Mutational analysis of a minibinder against a cupin domain-containing protein

The target was a cupin domain-containing protein from Alphaproteobacteria.

Target sequence: MAMHHQTAADARWRPAFDGVDLAPLNMKDGKGSFLLRFKAGAVCPMHTHPGGEEIYVVSGKGRLNELAIAAGDFIHTPPGESHTLHAETDVLIHVITPEPVVF

Starting binder sequence: NERLEDDILFLASFVREVLETAIELGETKEPETRRMFRQALKDQEEMLREVEAGELDNYEYPPEFIERLRRAFEEFKREVEKVLAQ

Predicted starting complex, target first:
Amino acid sequence: MAMHHQTAADARWRPAFDGVDLAPLNMKDGKGSFLLRFKAGAVCPMHTHPGGEEIYVVSGKGRLNELAIAAGDFIHTPPGESHTLHAETDVLIHVITPEPVVF
Amino acid sequence: NERLEDDILFLASFVREVLETAIELGETKEPETRRMFRQALKDQEEMLREVEAGELDNYEYPPEFIERLRRAFEEFKREVEKVLAQ
Repeated sequence: MAMHHQTAADARWRPAFDGVDLAPLNMKDGKGSFLLRFKAGAVCPMHTHPGGEEIYVVSGKGRLNELAIAAGDFIHTPPGESHTLHAETDVLIHVITPEPVVF
Repeated sequence: NERLEDDILFLASFVREVLETAIELGETKEPETRRMFRQALKDQEEMLREVEAGELDNYEYPPEFIERLRRAFEEFKREVEKVLAQ
């Protein structure tokens, strides 16, 4: 078991959707943690997580479905819930998916 | 490097899950959704090209991983093209 350390500069940002980038942090077998970065006005489209997910809002504000979210917020979405994130400002979130998202 | 490989496969699966959710919800006719999937296809194609060329992460991915990623991309491409042809 080795510590995994990654600086902000090491983040491997890749486009996921228009105005939405994804950077993996600690992924294995389709589960783990990653970052999502939104430009103001960007939308992460409706999707589901079979095992749910945990979201921490690092910076910015927006809406998860109709729920107002802001920096410092924590959200647990239950398994099978679909949701859309609408960024009102630039937004950075940290996401944990405890079950695989595989194709 | 297994970590880098897992990261790429996760990105691809995350994007594909959104397409499959849109299909399940009957939302594939919306112009904004269709633009989103066209752009996602371009982005995934570029990532595959970078992986094949050894340009992504300054790392030469193993041939068997490249083939796995290529297959995943071709499946995604077929699904996007079916949606866009409707």

Nothing was tested at the bench, and all structures and changes in binding described here were computational predictions.

1. The first candidate, carrying p.Ala72Val in the binder's third helix, ranked level with the starting design, which remained the reference. Ala72 had rested against target Phe103, whereas valine made no lasting contact with the target. The original contact therefore appeared dispensable.

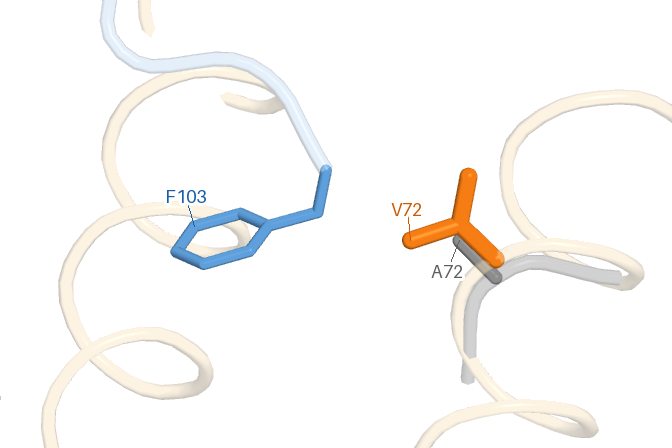
The p.Ala72Val site and target Phe103, with the old side chain in gray, the new one in orange and the target in blue. The close-ups each come from a single predicted structure, whose polar contacts are dashed; the text counts only contacts that most of the models share.

2. With p.Phe14Ser in the binder's first helix, predicted affinity fell. The phenylalanine had occupied a hydrophobic patch formed by target Phe17, Leu22, Phe34, Leu36 and Cys44. The serine candidate could not be placed reliably, plausibly because a small polar side chain left this surface uncovered.

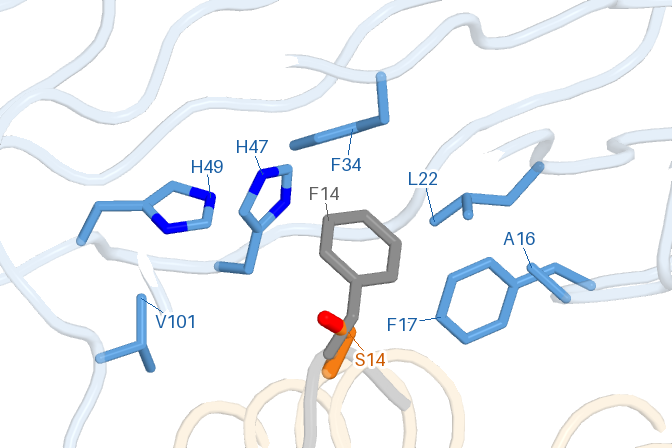
The p.Phe14Ser mutation with target Ala16, Phe17, Leu22, Phe34, His47, His49 and Val101.

3. The first-helix mutation p.Leu25Ile left predicted affinity essentially unchanged. Both isomers lay against target Met46, suggesting that the position of the side-chain branch mattered little. A new salt bridge between binder Arg35 and target Asp18 brought no net benefit, and the reference stood.

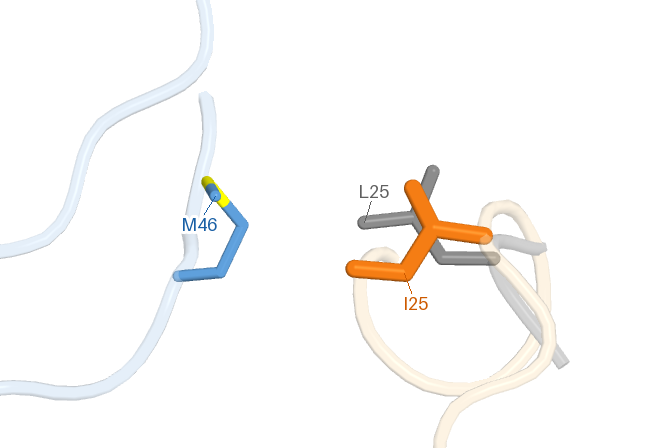
The p.Leu25Ile mutation and target Met46.

4. For p.Thr21Ala, also in the first helix, the predicted effect was positive. Alanine kept the threonine's contacts with target Met46 and His47 and added Pro45, while binder Phe14 reached target Ala16 and binder Val18 reached target Cys44. The smaller, helix-favoring residue may have let the helix settle closer. This candidate became the reference.

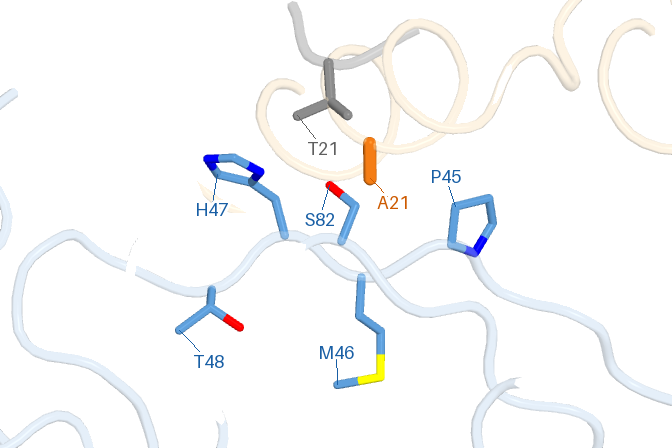
The p.Thr21Ala mutation beside target Pro45, Met46, His47, Thr48 and Ser82.

5. The candidate bearing p.Phe14Leu ranked lower than the new reference. Where the aromatic ring had met target Ala16, Phe17, Leu22 and Leu36, leucine only grazed Phe17 and Leu22. Hydrophobicity alone seemed insufficient without the reach and breadth of the ring.

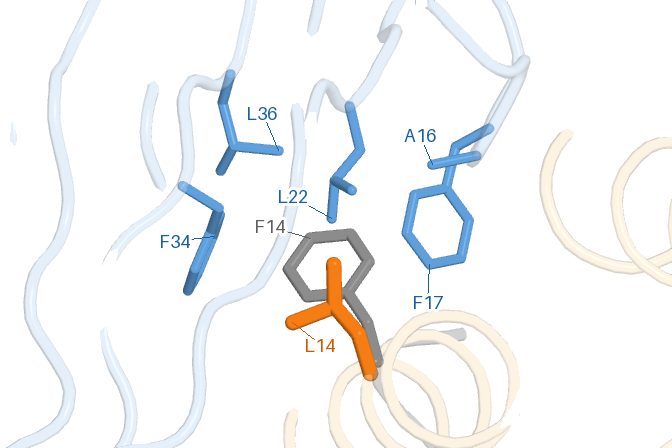
The p.Phe14Leu mutation among target Ala16, Phe17, Leu22, Phe34 and Leu36.

6. At the same position, p.Phe14Arg produced a large predicted loss. The phenylalanine's nonpolar contacts gave way to a complex with no dependable arrangement. Arginine has ample length, but burying its charge among hydrophobic target residues would probably be costly.

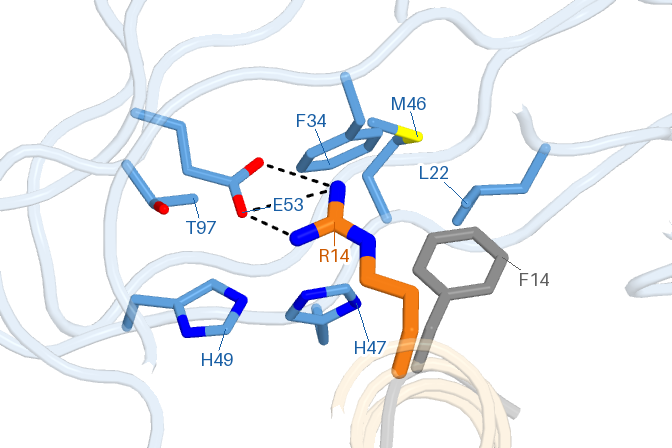
The p.Phe14Arg mutation with target Leu22, Phe34, Met46, His47, His49, Glu53 and Thr97.

7. The predicted effect of p.Glu17Ser, in the first helix, was neutral. Glutamate had lain against target His49 and hydrogen-bonded to it, while the shorter serine merely brushed His47 and His49. That bond apparently contributed little, as is common where water competes for polar groups. The reference was retained.

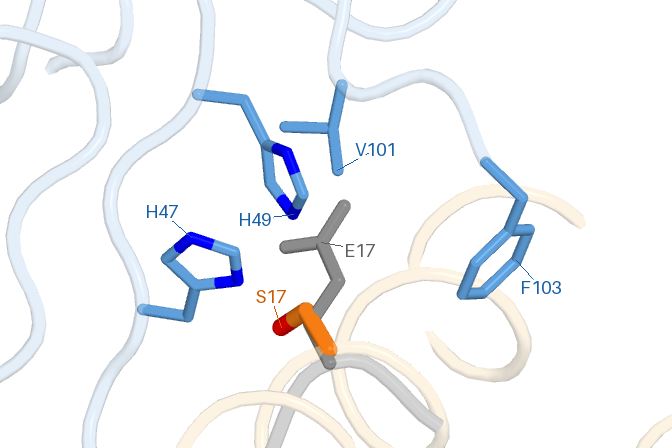
The p.Glu17Ser mutation near target His47, His49, Val101 and Phe103.

8. Predicted affinity decreased sharply with p.Ile8Phe. The first-helix isoleucine had touched target Arg14, and the phenylalanine candidate had no well-defined position on the target. Losing that contact was an unlikely explanation, since the preceding candidate had lost it without penalty. The bulkier ring may have crowded the interface or the binder's own fold.

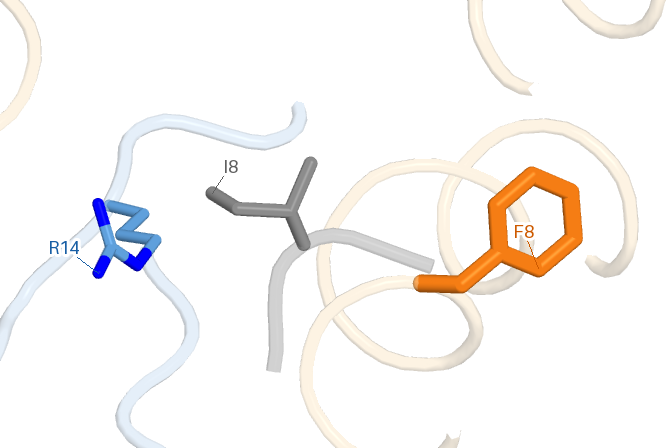
The p.Ile8Phe variant overlaid on the earlier design's pose, next to target Arg14.

9. A predicted loss followed p.Phe14Ile. Isoleucine contacted target Leu22 and Phe34 but gave up the ring's contacts with Ala16, Phe17 and Leu36, and binder Phe10 also parted from target Leu22. As with leucine, an aliphatic side chain appeared unable to span the patch.

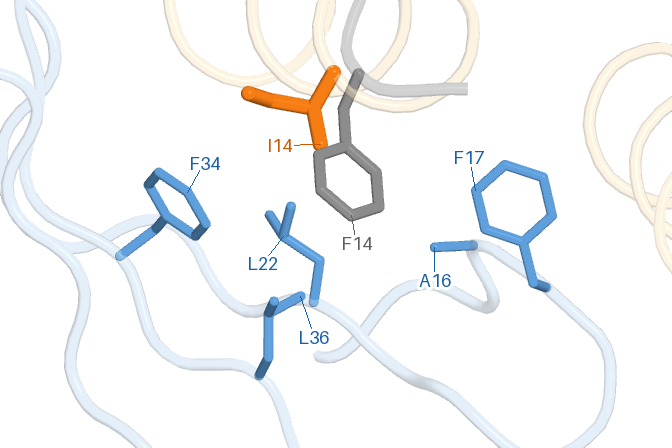
The p.Phe14Ile mutation with target Ala16, Phe17, Leu22, Phe34 and Leu36.

10. In the binder's second helix, p.Met36Ile had a negative predicted effect. Methionine had reached target Phe17, Cys44 and Pro45, and isoleucine kept all but Cys44. Binder Val18 and Ala21 also lost their respective contacts with target Cys44 and Pro45. The long, flexible methionine probably fitted this surface better than a β-branched residue.

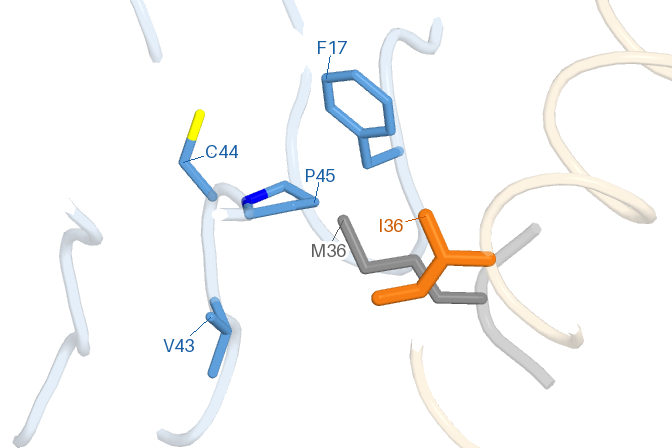
The p.Met36Ile mutation facing target Phe17, Val43, Cys44 and Pro45.

11. When p.Glu27Asp was introduced into the loop after the first helix, predicted affinity fell. Glutamate had formed a hydrogen bond with target Thr84, whereas aspartate, a methylene group shorter, found no stable partner. The salt bridge from binder Asp7 to target Arg12 also disappeared, so the shorter reach may have been only part of the cause.

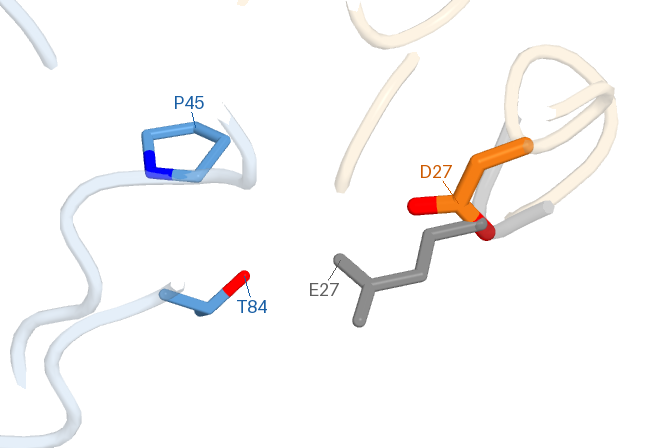
The p.Glu27Asp mutation with target Pro45 and Thr84.

12. A candidate combining p.Ala21Gln with the loop mutation p.Asp57Ser ranked lower. Glutamine formed hydrogen bonds with target His47 and Ser82 but lost the alanine's contacts with Pro45 and Met46, while serine forfeited the aspartate's salt bridge to target Arg14. Added bulk at position 21, the lost charge at 57, or both could have been responsible.

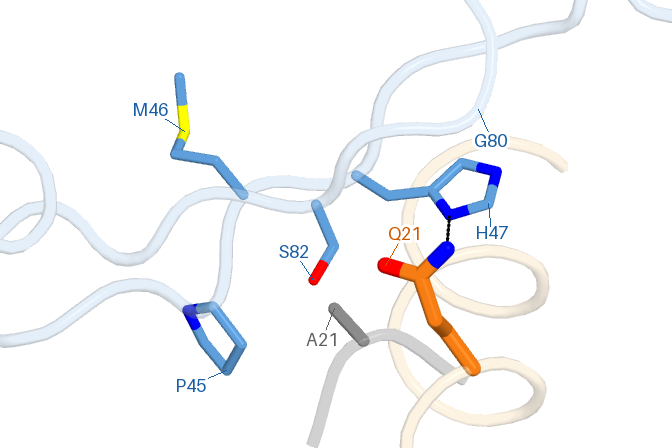
The p.Ala21Gln site with target Pro45, Met46, His47, Gly80 and Ser82.

13. Predicted affinity rose with p.Asp43Phe in the second helix. Aspartate had made no persistent target contact in the reference, but phenylalanine lay across target Pro15, Ala16 and Phe17, probably burying more nonpolar surface. Binder Gln39 and Leu56 also gained contacts with target Asp18 and Arg14, respectively. Binder Glu27 lost its hydrogen bond to target Thr84, suggesting that this bond was not essential. The candidate became the reference, with Ala21 and Phe43 carried forward.

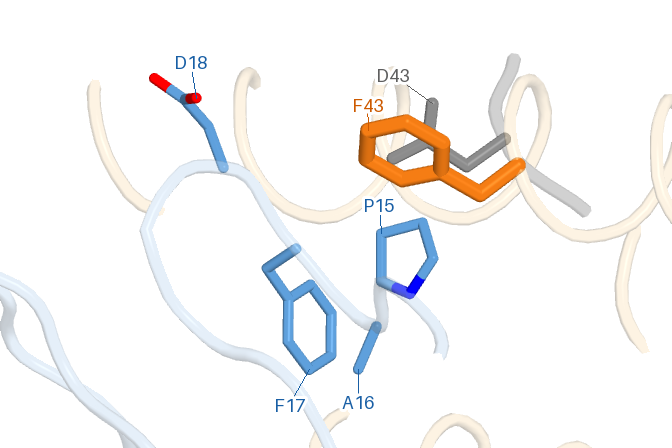
The p.Asp43Phe mutation beside target Pro15, Ala16, Phe17 and Asp18.

14. No appreciable predicted change accompanied p.Gln39Glu in the second helix. Both residues touched target Asp18 and hydrogen-bonded to its backbone. Glutamate also brought a negative charge near the target's carboxylate, a repulsion that solvent may have screened. The mutation was not kept.

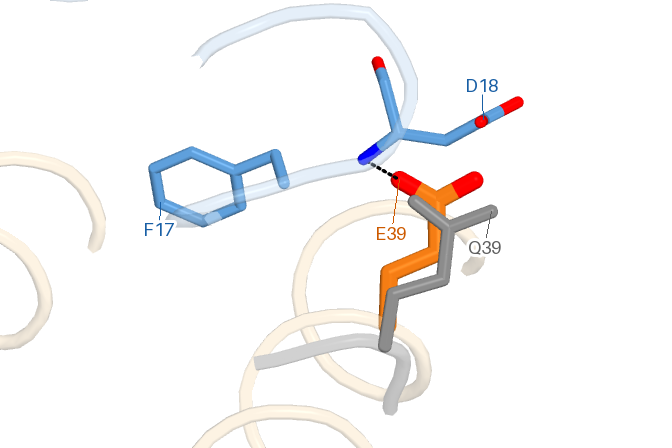
The p.Gln39Glu mutation with target Phe17 and Asp18.

15. Together, the first-helix mutations p.Phe10Leu and p.Leu25Tyr ranked about equal to the reference. Leu10 preserved the phenylalanine's contacts with target Leu22, Met27 and Phe34 and added Pro24. Tyr25 stayed against target Ser82, as leucine had, and added a hydrogen bond to its backbone. Both positions seemed tolerant, although opposing effects could have cancelled, and neither mutation was adopted.

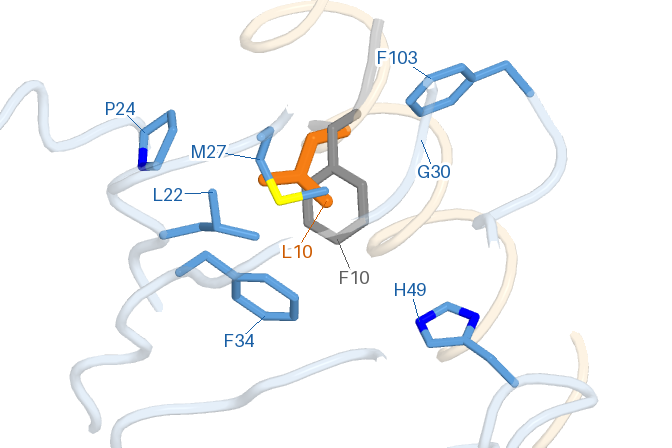
The p.Phe10Leu site among target Leu22, Pro24, Met27, Gly30, Phe34, His49 and Phe103.

16. Predicted affinity held steady with p.Glu17Gln. The amide maintained the glutamate's hydrogen bond to target His49, while the side chain's packing shifted from that histidine to target Val101. Together with the serine result, this implied that binder position 17 needed no negative charge. The reference was unchanged.

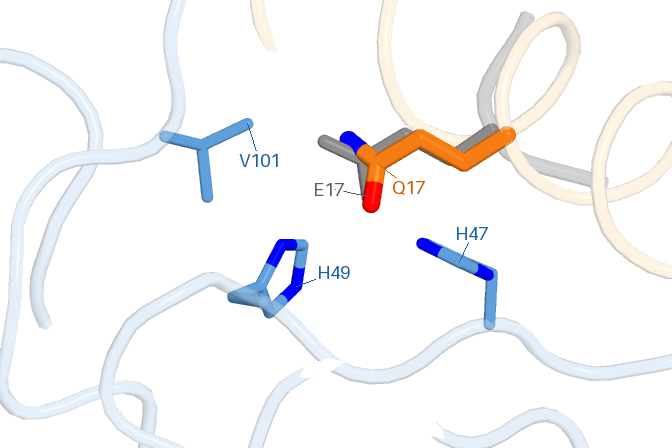
The p.Glu17Gln mutation with target His47, His49 and Val101.

17. Near the binder's amino terminus, p.Glu2Ile gave neither a predicted gain nor a loss, and was not retained. Glutamate had made only glancing contact with target Lys28, and isoleucine did not engage the target consistently. The position appeared peripheral to the interface.

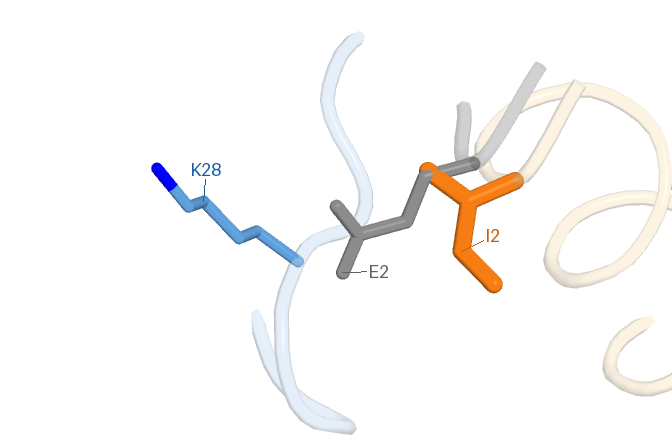
The p.Glu2Ile mutation and target Lys28.

18. The first-helix pair p.Val18Gly and p.Glu20Gln yielded a large predicted gain. Valine had been in contact with target Phe17, Cys44 and Pro45, whereas glycine only skimmed Phe17 and Pro45. Binder position 20 exchanged a faint contact with target His47 for one with Ser82. Meanwhile, binder Phe14 gained contacts with target Phe34, Cys44 and Met46. Removing the valine side chain may have let the ring seat more deeply, but the neutralized charge at position 20 could also have contributed, and neither mutation was tested alone. This candidate became the reference.

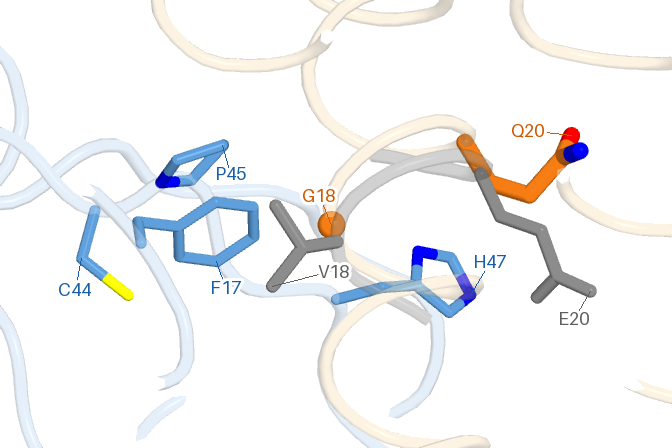
The p.Val18Gly and p.Glu20Gln mutations with target Phe17, Cys44, Pro45 and His47.

That last candidate was the best overall. It carried p.Val18Gly, p.Glu20Gln, p.Thr21Ala and p.Asp43Phe, ranked far higher than the starting design and had a confidently predicted interface.

Final binder sequence: NERLEDDILFLASFVREGLQAAIELGETKEPETRRMFRQALKFQEEMLREVEAGELDNYEYPPEFIERLRRAFEEFKREVEKVLAQ

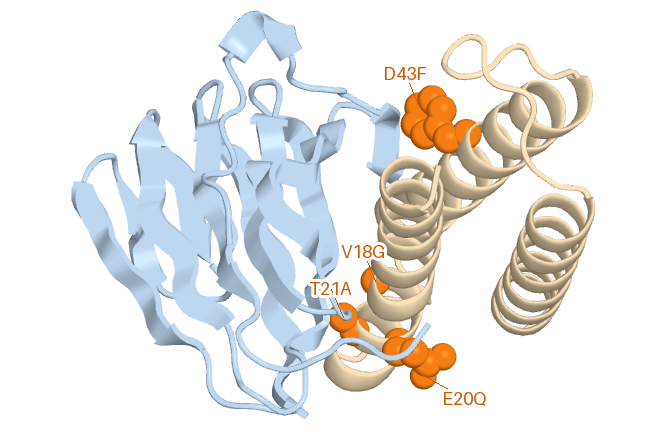
The final complex, with the target in pale blue, the binder in pale orange and side chains differing from the start as orange spheres.

The predictions favored a binder anchored by Phe14, whose ring finally contacted target Ala16, Leu22, Phe34, Leu36, Cys44 and Met46. Binder Phe10, Leu11 and Val15 extended this hydrophobic face, and leucine appeared acceptable at position 10. From the second helix, a flexible Met36 and an aromatic Phe43 were preferred around target Phe17. Small residues suited the stretch facing target Pro45 to His47: alanine at binder position 21 and, with less certainty, glycine at 18 alongside Gln20.

Among the binder's polar residues, Asp7 and Asp57 complemented the target's Arg12 and Arg14 region, although their individual contributions were not isolated. Binder positions 2, 17, 25, 39 and 72 accepted the substitutions tried. The predictions argued against small polar, aliphatic or charged replacements for binder Phe14, phenylalanine at position 8, isoleucine at 36, aspartate at 27, and Gln21 combined with Ser57. Overall, they rewarded close nonpolar fit more consistently than added hydrogen bonds.